A tryptophan in a helix near the C-terminus marked one end of the binding site on ribosomal silencing factor RsfS, from an unclassified Candidatus Omnitrophota bacterium. The site ran from that helix across the face of a β-sheet, mixing aromatic and aliphatic side chains with a few acidic ones. A 79-residue minibinder was mutated against it, and each mutant was compared with the best design so far, called the reference. All structures and outcomes here were computational predictions, untested by experiment.

Target sequence: MKLIIESRHRALRAARAAREKQAEDVMLMDVRAHSGVTDFFLLATASSTRQIAAIAEWVEHELRQCGGRVLHIEGLTEPKPAKRRTISLASRALAWPGGDGLSWVLMDCGDLVVHVFNPPAREFYQLEHLWADAPRIPVE

Starting binder: QLEGKSVEEAAEIIYEIFKSPALRYFRPQAMKYYARLFSGMSREELLKRFREALEERGVEDAEELVERFREAIEEVYSQ

Folding the sequences together gives this model.
Amino acid sequence: MKLIIESRHRALRAARAAREKQAEDVMLMDVRAHSGVTDFFLLATASSTRQIAAIAEWVEHELRQCGGRVLHIEGLTEPKPAKRRTISLASRALAWPGGDGLSWVLMDCGDLVVHVFNPPAREFYQLEHLWADAPRIPVE
Amino acid sequence: QLEGKSVEEAAEIIYEIFKSPALRYFRPQAMKYYARLFSGMSREELLKRFREALEERGVEDAEELVERFREAIEEVYSQ
Repeated sequence: MKLIIESRHRALRAARAAREKQAEDVMLMDVRAHSGVTDFFLLATASSTRQIAAIAEWVEHELRQCGGRVLHIEGLTEPKPAKRRTISLASRALAWPGGDGLSWVLMDCGDLVVHVFNPPAREFYQLEHLWADAPRIPVE
Repeated sequence: QLEGKSVEEAAEIIYEIFKSPALRYFRPQAMKYYARLFSGMSREELLKRFREALEERGVEDAEELVERFREAIEEVYSQ
């Protein structure tokens, strides 16, 4: 636990990192009163899997500079050799709302959880609505 | 309000959130959110439509999701 450096400050730095890599619809939510498992959720939208990966990499870099770190990364990124049997959200979306190609990454940073979605995934999940009552933190 | 989702669409979203370990942080809140969204419907009708939607799509663990949704409905209605 990093009580010396406030988790809000790290969350804002992550949000700025996403914007520096041209993420859209960047939203930072204070979920301390709602979640019970993390302090902040950061949502961002990116137009390609390459951009999603670039945002994730830069967010990780910026967190390391302020005493944070990424504990776990999950989701779709660039195509990788060999994992033919991966069941992705994209393959399941063909028969559900959102149509083809849902892409996203989750970065579990402990006191911050980051989700970066392509536009169909952002629209399909609409996660910001689940915490409509959670305070939003302005991101410059 | 522009959340014009049907029970069937909500069932799909909940299933995808539940089946993805990456979205585990959203599971309890998603159940409660949709239980509240449809609170104008009878509990029995809501659960029936929710179960049918999952079964029509061939969801393997439909009964477990139905039970979790029932618990969320009871929690929301007990407030």

In the starting model, binder helix 1 lay against target F124 and Y125, and the following loop placed A22 and L23 on the sheet. From helix 2, binder R24 and Y25 reached target D108, while F26 sat among target F41, H115, L127, L130 and the tryptophan, W131. Binder Q29, A30 and Y33 continued along target L130. All mutations below were in the binder.

L23→Q/A30→R was predicted to bind worse than the starting design. Loop residue L23 had packed against target H115 and Y125, and A30 in helix 2 against target L130. The mutant could not be placed with confidence, so its contacts were unknown. Both mutations put polar groups where nonpolar ones had met the target, and either could have been responsible.

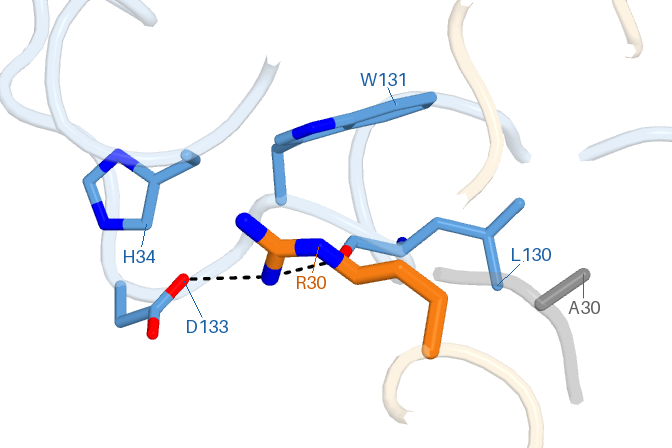
A30→R near target L130 and W131, with the old side chain in gray, the new one in orange and target residues in blue. Dashes in these pictures mark polar contacts in a single prediction; only those that persist from model to model count as bonds in the text.

A22→E/A30→E underperformed in silico and gave no reliable binding mode. Binder A22 had rested on target E74, W104 and L106, with its backbone hydrogen-bonded to E74. A glutamate there may have been both crowded and repelled by that acid, while the one at position 30 would have brought charge to target L130.

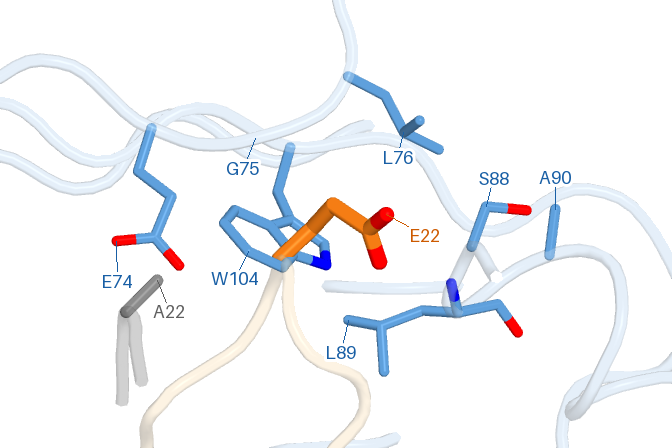
A22→E laid onto the reference pose, near target E74 and W104.

K5→E/F26→I was disfavored by the calculation. Binder K5, in the N-terminal loop, had hydrogen-bonded to target Q126, and F26 had filled the pocket between target F41 and W131. No trustworthy pose emerged. Isoleucine, being shorter and branched, may have fitted that pocket poorly, but the charge reversal at position 5 could also have contributed.

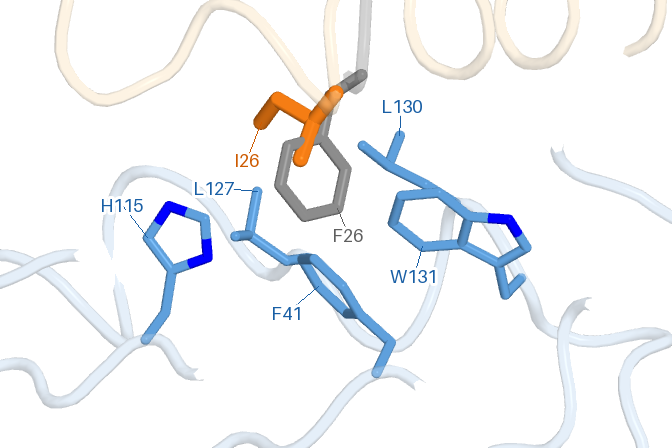
F26→I among target F41, H115, L127, L130 and W131.

For L23→F/Y25→R, predicted binding was weaker, and the placement was uncertain. Binder Y25 had covered target V37, F41 and V113 and hydrogen-bonded to D108. Arginine could in principle pair with that aspartate, but would be a poor substitute for a ring on the hydrophobic patch. The effect of enlarging L23, beside target H115 and Y125, could not be separated out.

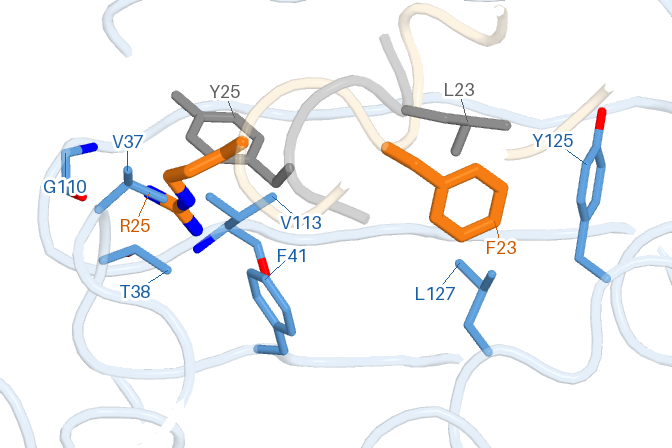
L23→F/Y25→R laid onto the reference pose, near target V37, F41, V113 and Y125.

L2→R/F26→H outperformed the starting design in silico. Like phenylalanine, H26 packed against target F41, H115, L127 and W131. It gave up L130 but added hydrogen bonds to H115 and W131, whose ring nitrogens a phenyl group cannot pair with in that way. Binder position 2, previously without a lasting contact, only grazed target H129. The pose shifted, and binder E16 left target Y125. A flat ring with polar atoms seemed the likelier source of the gain, although it was not tested alone. This mutant became the reference.

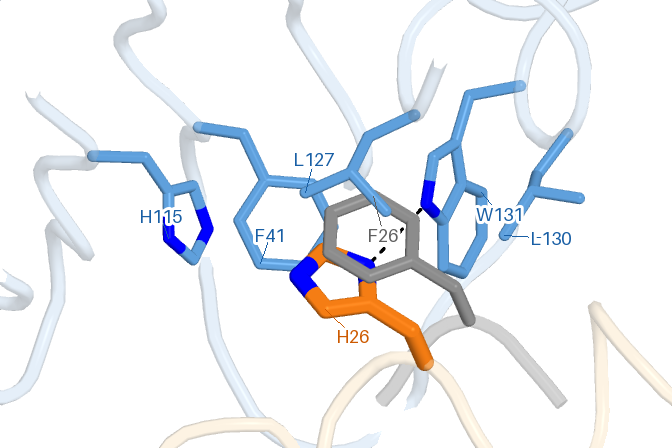
F26→H among target F41, H115, L127, L130 and W131.

P21→A/E56→A was expected to reduce affinity sharply, and no dependable pose was found. Binder P21 had only brushed target E74, and E56 in helix 3 had no persistent target contact, so the contacts did not explain the result. One possibility was that proline held the loop in the shape needed to present residues 22 and 23.

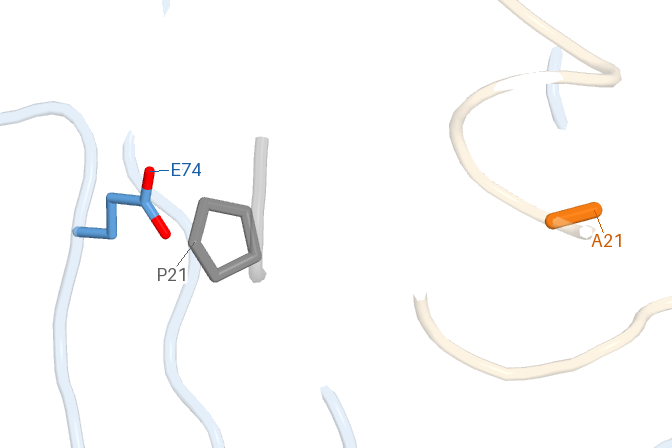
P21→A laid onto the reference pose, beside target E74.

I13→M/Y33→F was predicted to bind much worse. In the reference, I13 in helix 1 had made marginal contact with target F124, and Y33 in helix 2 had packed against target H129 and L130. The mutant's position on the target was unresolved. These contacts offered no clear reason why two conservative mutations should cost so much.

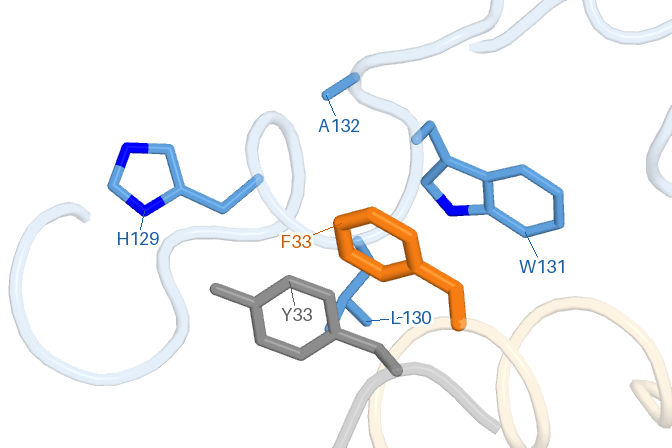
Y33→F laid onto the reference pose, near target H129 and L130.

E12→A/K19→R left predicted binding essentially unchanged, and the reference was retained. Both positions were in binder helix 1. Residue 12 skimmed target F124 as either glutamate or alanine, and residue 19 formed no stable target contact in either form. Although the pose moved, neither side chain appeared to contribute much.

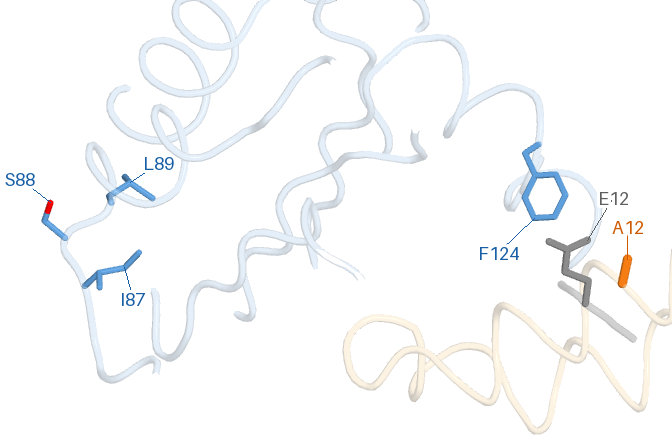
E12→A near target F124 and residues I87 to L89.

L23→Y/G58→W underperformed the reference in silico. Binder L23 had packed against target Y125, whereas Y23 lay on W104 and L106, and the new loop tryptophan made only glancing contact with target T86 and I87. In the shifted pose, binder E16 traded target F124 for Y125, and K5 gained a hydrogen bond to the F124 backbone. Binder A22, however, lost its backbone hydrogen bond to target E74. Either bulky residue may have pushed the binder out of its better fit.

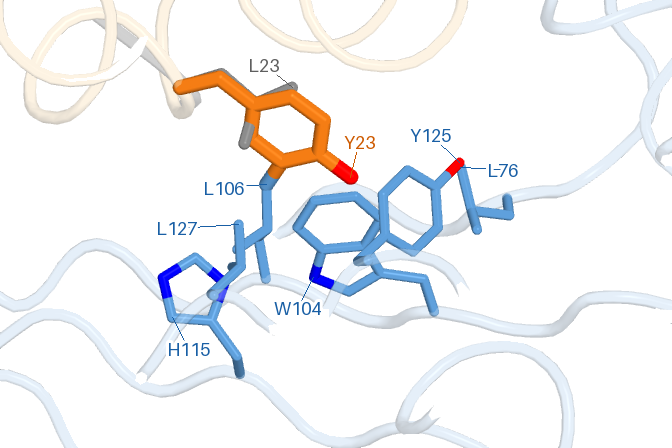
L23→Y near target W104, L106, H115 and Y125.

L23→Q/Q29→S was strongly disfavored by the calculation, with no credible pose. Binder Q29 had packed against target L130 and W131 and hydrogen-bonded to the L130 backbone, which serine was probably too short to reach. Glutamine at position 23 again replaced a hydrophobic contact with target Y125. Both mutants containing it had fared poorly, though each had a second plausible cause.

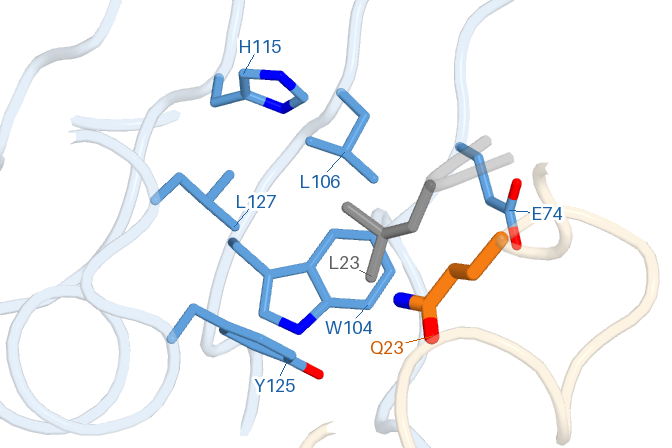
L23→Q laid onto the reference pose, near target W104, H115 and Y125.

For S6→T/I17→M, predicted binding was stronger. Binder loop position 6 had no regular target contact before or after, and M17 in helix 1 packed against target Y125 as isoleucine had. The pose adjusted, bringing binder E16 back onto Y125. Flexible, unbranched methionine may have let the helix settle better against that ring, though an indirect effect of T6 remained possible. Both mutations were carried into the new reference.

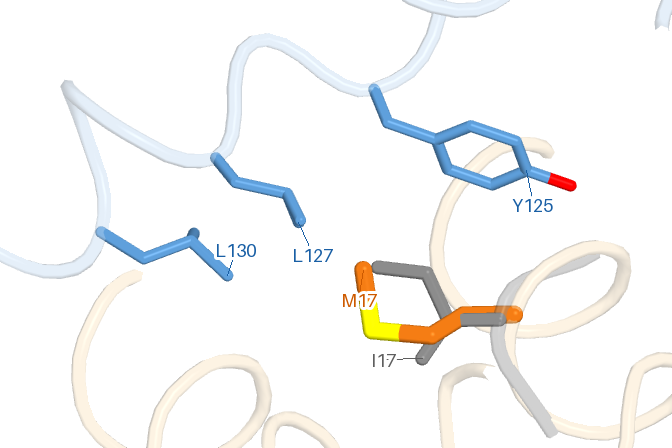
I17→M near target Y125, L127 and L130, with the old binder laid onto the new pose.

S20→T/H26→N was predicted to bind far worse and could not be positioned reliably. Binder S20 had lain against target W104, while H26 had packed on target F41, H115 and L127 and hydrogen-bonded to H115 and W131. Asparagine can mimic some of histidine's hydrogen bonding but has no ring, suggesting that polarity alone was insufficient. The added methyl group at loop position 20 might also have interfered.

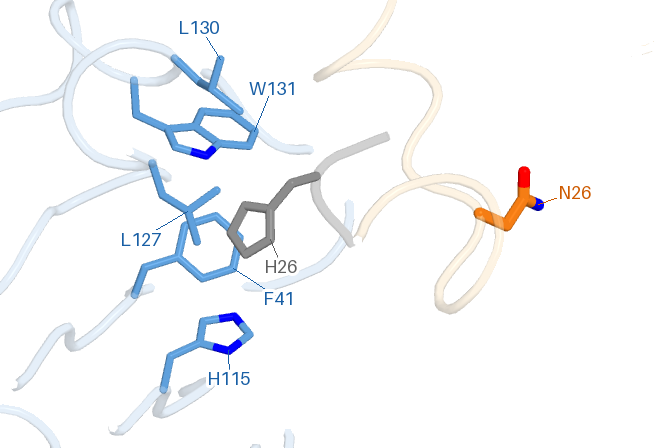
H26→N laid onto the reference pose, among target F41, H115, L127 and W131.

L23→F/H26→L was expected to reduce affinity greatly. Binder L26 still packed in the pocket, against target F41, L127 and W131, but the hydrogen bonds to H115 and W131 were gone. F23 touched only target W104, whereas leucine had also reached Y125. As the pose shifted, binder A22 left target W104, Y25 left L106, and R24 lost a salt bridge to E74. Hydrophobic filling at position 26 apparently did not replace histidine, though F23 was also a suspect.

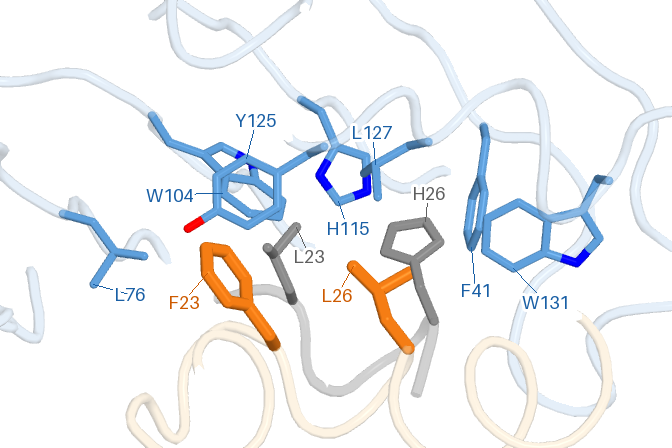
H26→L and L23→F near target F41, W104, H115, Y125 and W131.

I13→V/L23→F was favored by the calculation. Here F23 kept leucine's contacts with target W104 and Y125 and added H115 and F117, occupying an aromatic pocket. The smaller V13 touched target Y125 as well as F124. In the new pose, binder K5 hydrogen-bonded to the target F124 backbone, R24 formed a salt bridge with D108 and H26 packed against W131, while Y25 left L106. The earlier mutants with F23 had also replaced Y25 or H26, so its value probably depended on those neighbors, and perhaps on V13. This mutant took over as the reference.

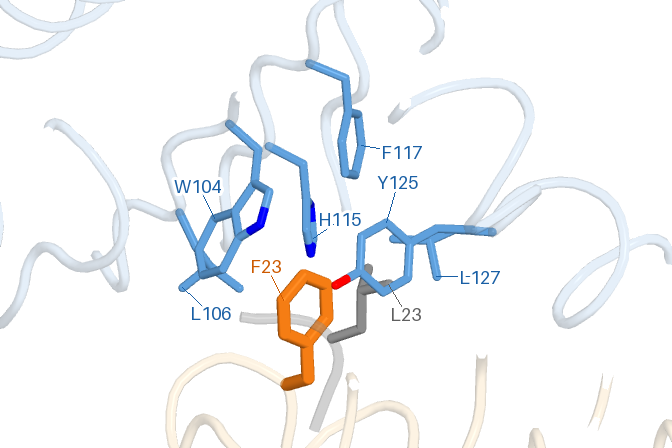
L23→F among target W104, H115, F117 and Y125.

S20→R/I73→V performed about the same in silico and was not adopted. Binder R20 stayed against target W104 but lost serine's hydrogen bond to E74, with no salt bridge in its place. Binder V13 also slipped off target Y125. Position 73, in helix 4, had no sustained target contact either way. The serine hydrogen bond therefore seemed dispensable.

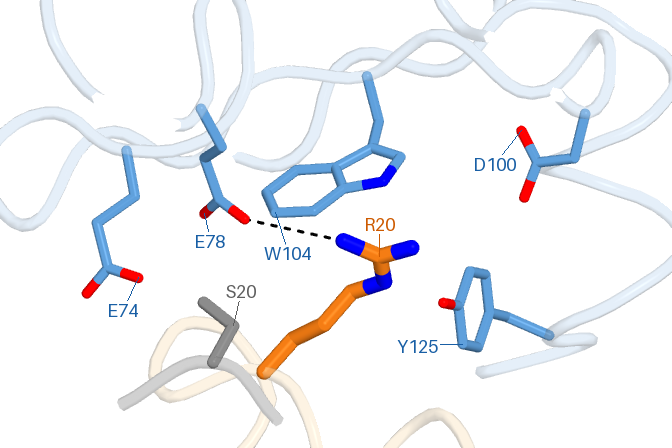
S20→R near target E74 and W104.

Y25→F/S78→N made no appreciable difference to predicted binding, so the reference stood. Binder F25 kept the packing against target V37, F41 and V113 but lost contact with D108, including the hydrogen bond. Position 78 in helix 4 stayed out of the interface. The ring at position 25 appeared to matter more than its hydroxyl.

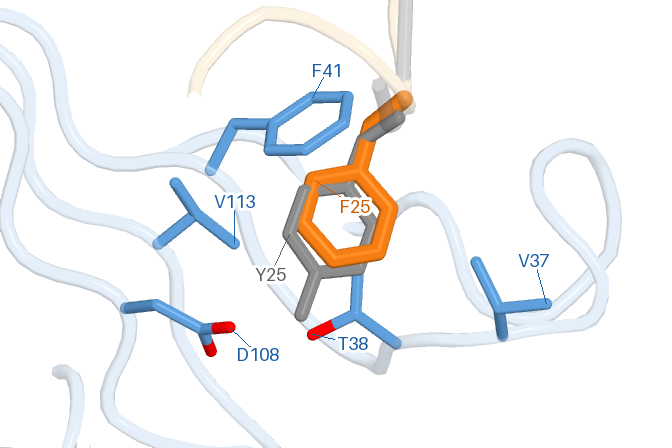
Y25→F near target V37, F41, D108 and V113.

Y25→E/R57→K was predicted to bind much worse, and no convincing pose was obtained. Glutamate removed the ring from target V37, F41 and V113 and would have put a negative charge near D108. Binder R57 in helix 3 had packed against target S91 and L94, so lysine may have added to the loss. Still, the result matched the earlier one with arginine in suggesting that charge did not suit position 25.

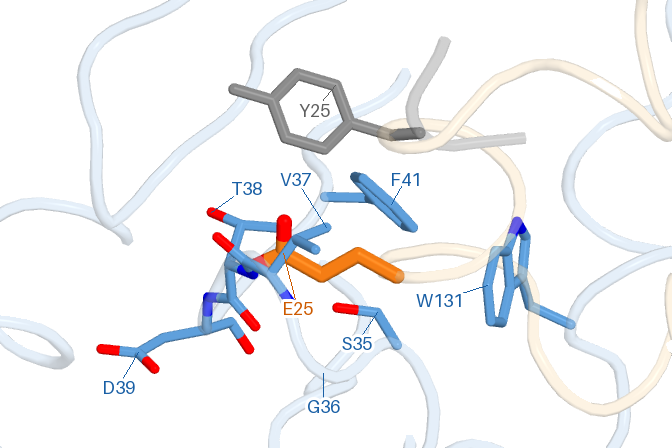
Y25→E laid onto the reference pose, near target V37, D39 and F41.

E12→A/Y25→F was neither favored nor disfavored by the calculation, and the reference was kept. Binder A12 retained contact with target F124 and added W96. F25 again lost target D108 while holding V37, F41 and V113, and this time also touched L106. Each mutation had now been neutral in different pairings, supporting the view that neither the glutamate nor the hydroxyl was needed.

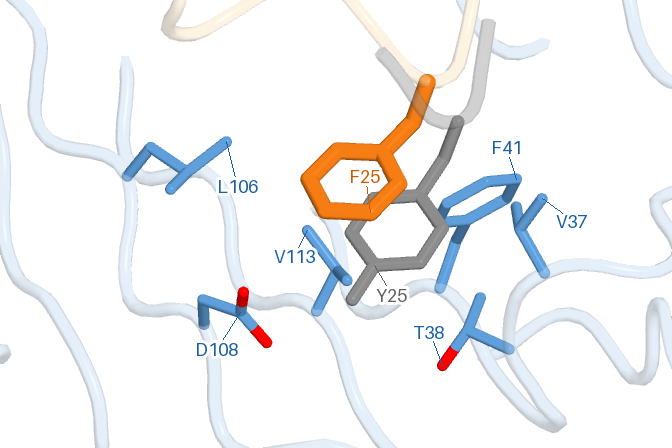
Y25→F near target V37, F41, L106, D108 and V113.

The best design overall carried L2→R/S6→T/I13→V/I17→M/L23→F/F26→H. It was predicted to bind far better than the starting design, and its interface was modelled with confidence.

Final binder: QREGKTVEEAAEVIYEMFKSPAFRYHRPQAMKYYARLFSGMSREELLKRFREALEERGVEDAEELVERFREAIEEVYSQ

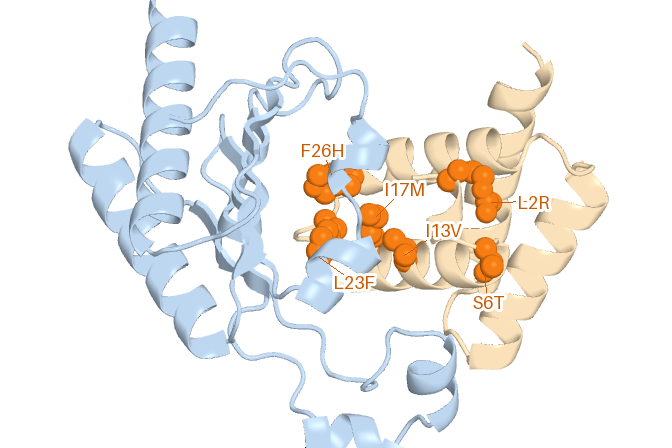
The final complex, with the target in pale blue, the binder in pale orange and side chains that differ from the start as orange spheres.

The predictions favored a cluster of rings at the center of the interface, though paired mutations made each assignment an inference. Binder position 26 did best as histidine, packing among target F41, L127 and W131 while hydrogen-bonding to H115 and W131. Position 25 called for tyrosine or phenylalanine over target V37, F41 and V113. With those in place, and alongside V13, phenylalanine suited position 23 between target W104, H115, F117 and Y125.

Around this core, the favored design presented nonpolar V13 and M17 to the target's F124–Y125 surface. It kept P21 and a small A22 by target E74, R24 against target D108, and Q29, A30 and Y33 along target L130, with K5 and R57 making outlying contacts. Positions 12 and 19 looked tolerant. The calculations argued against charge at binder positions 22, 25 and 30, glutamine or tyrosine at 23, and side chains without a ring at 26.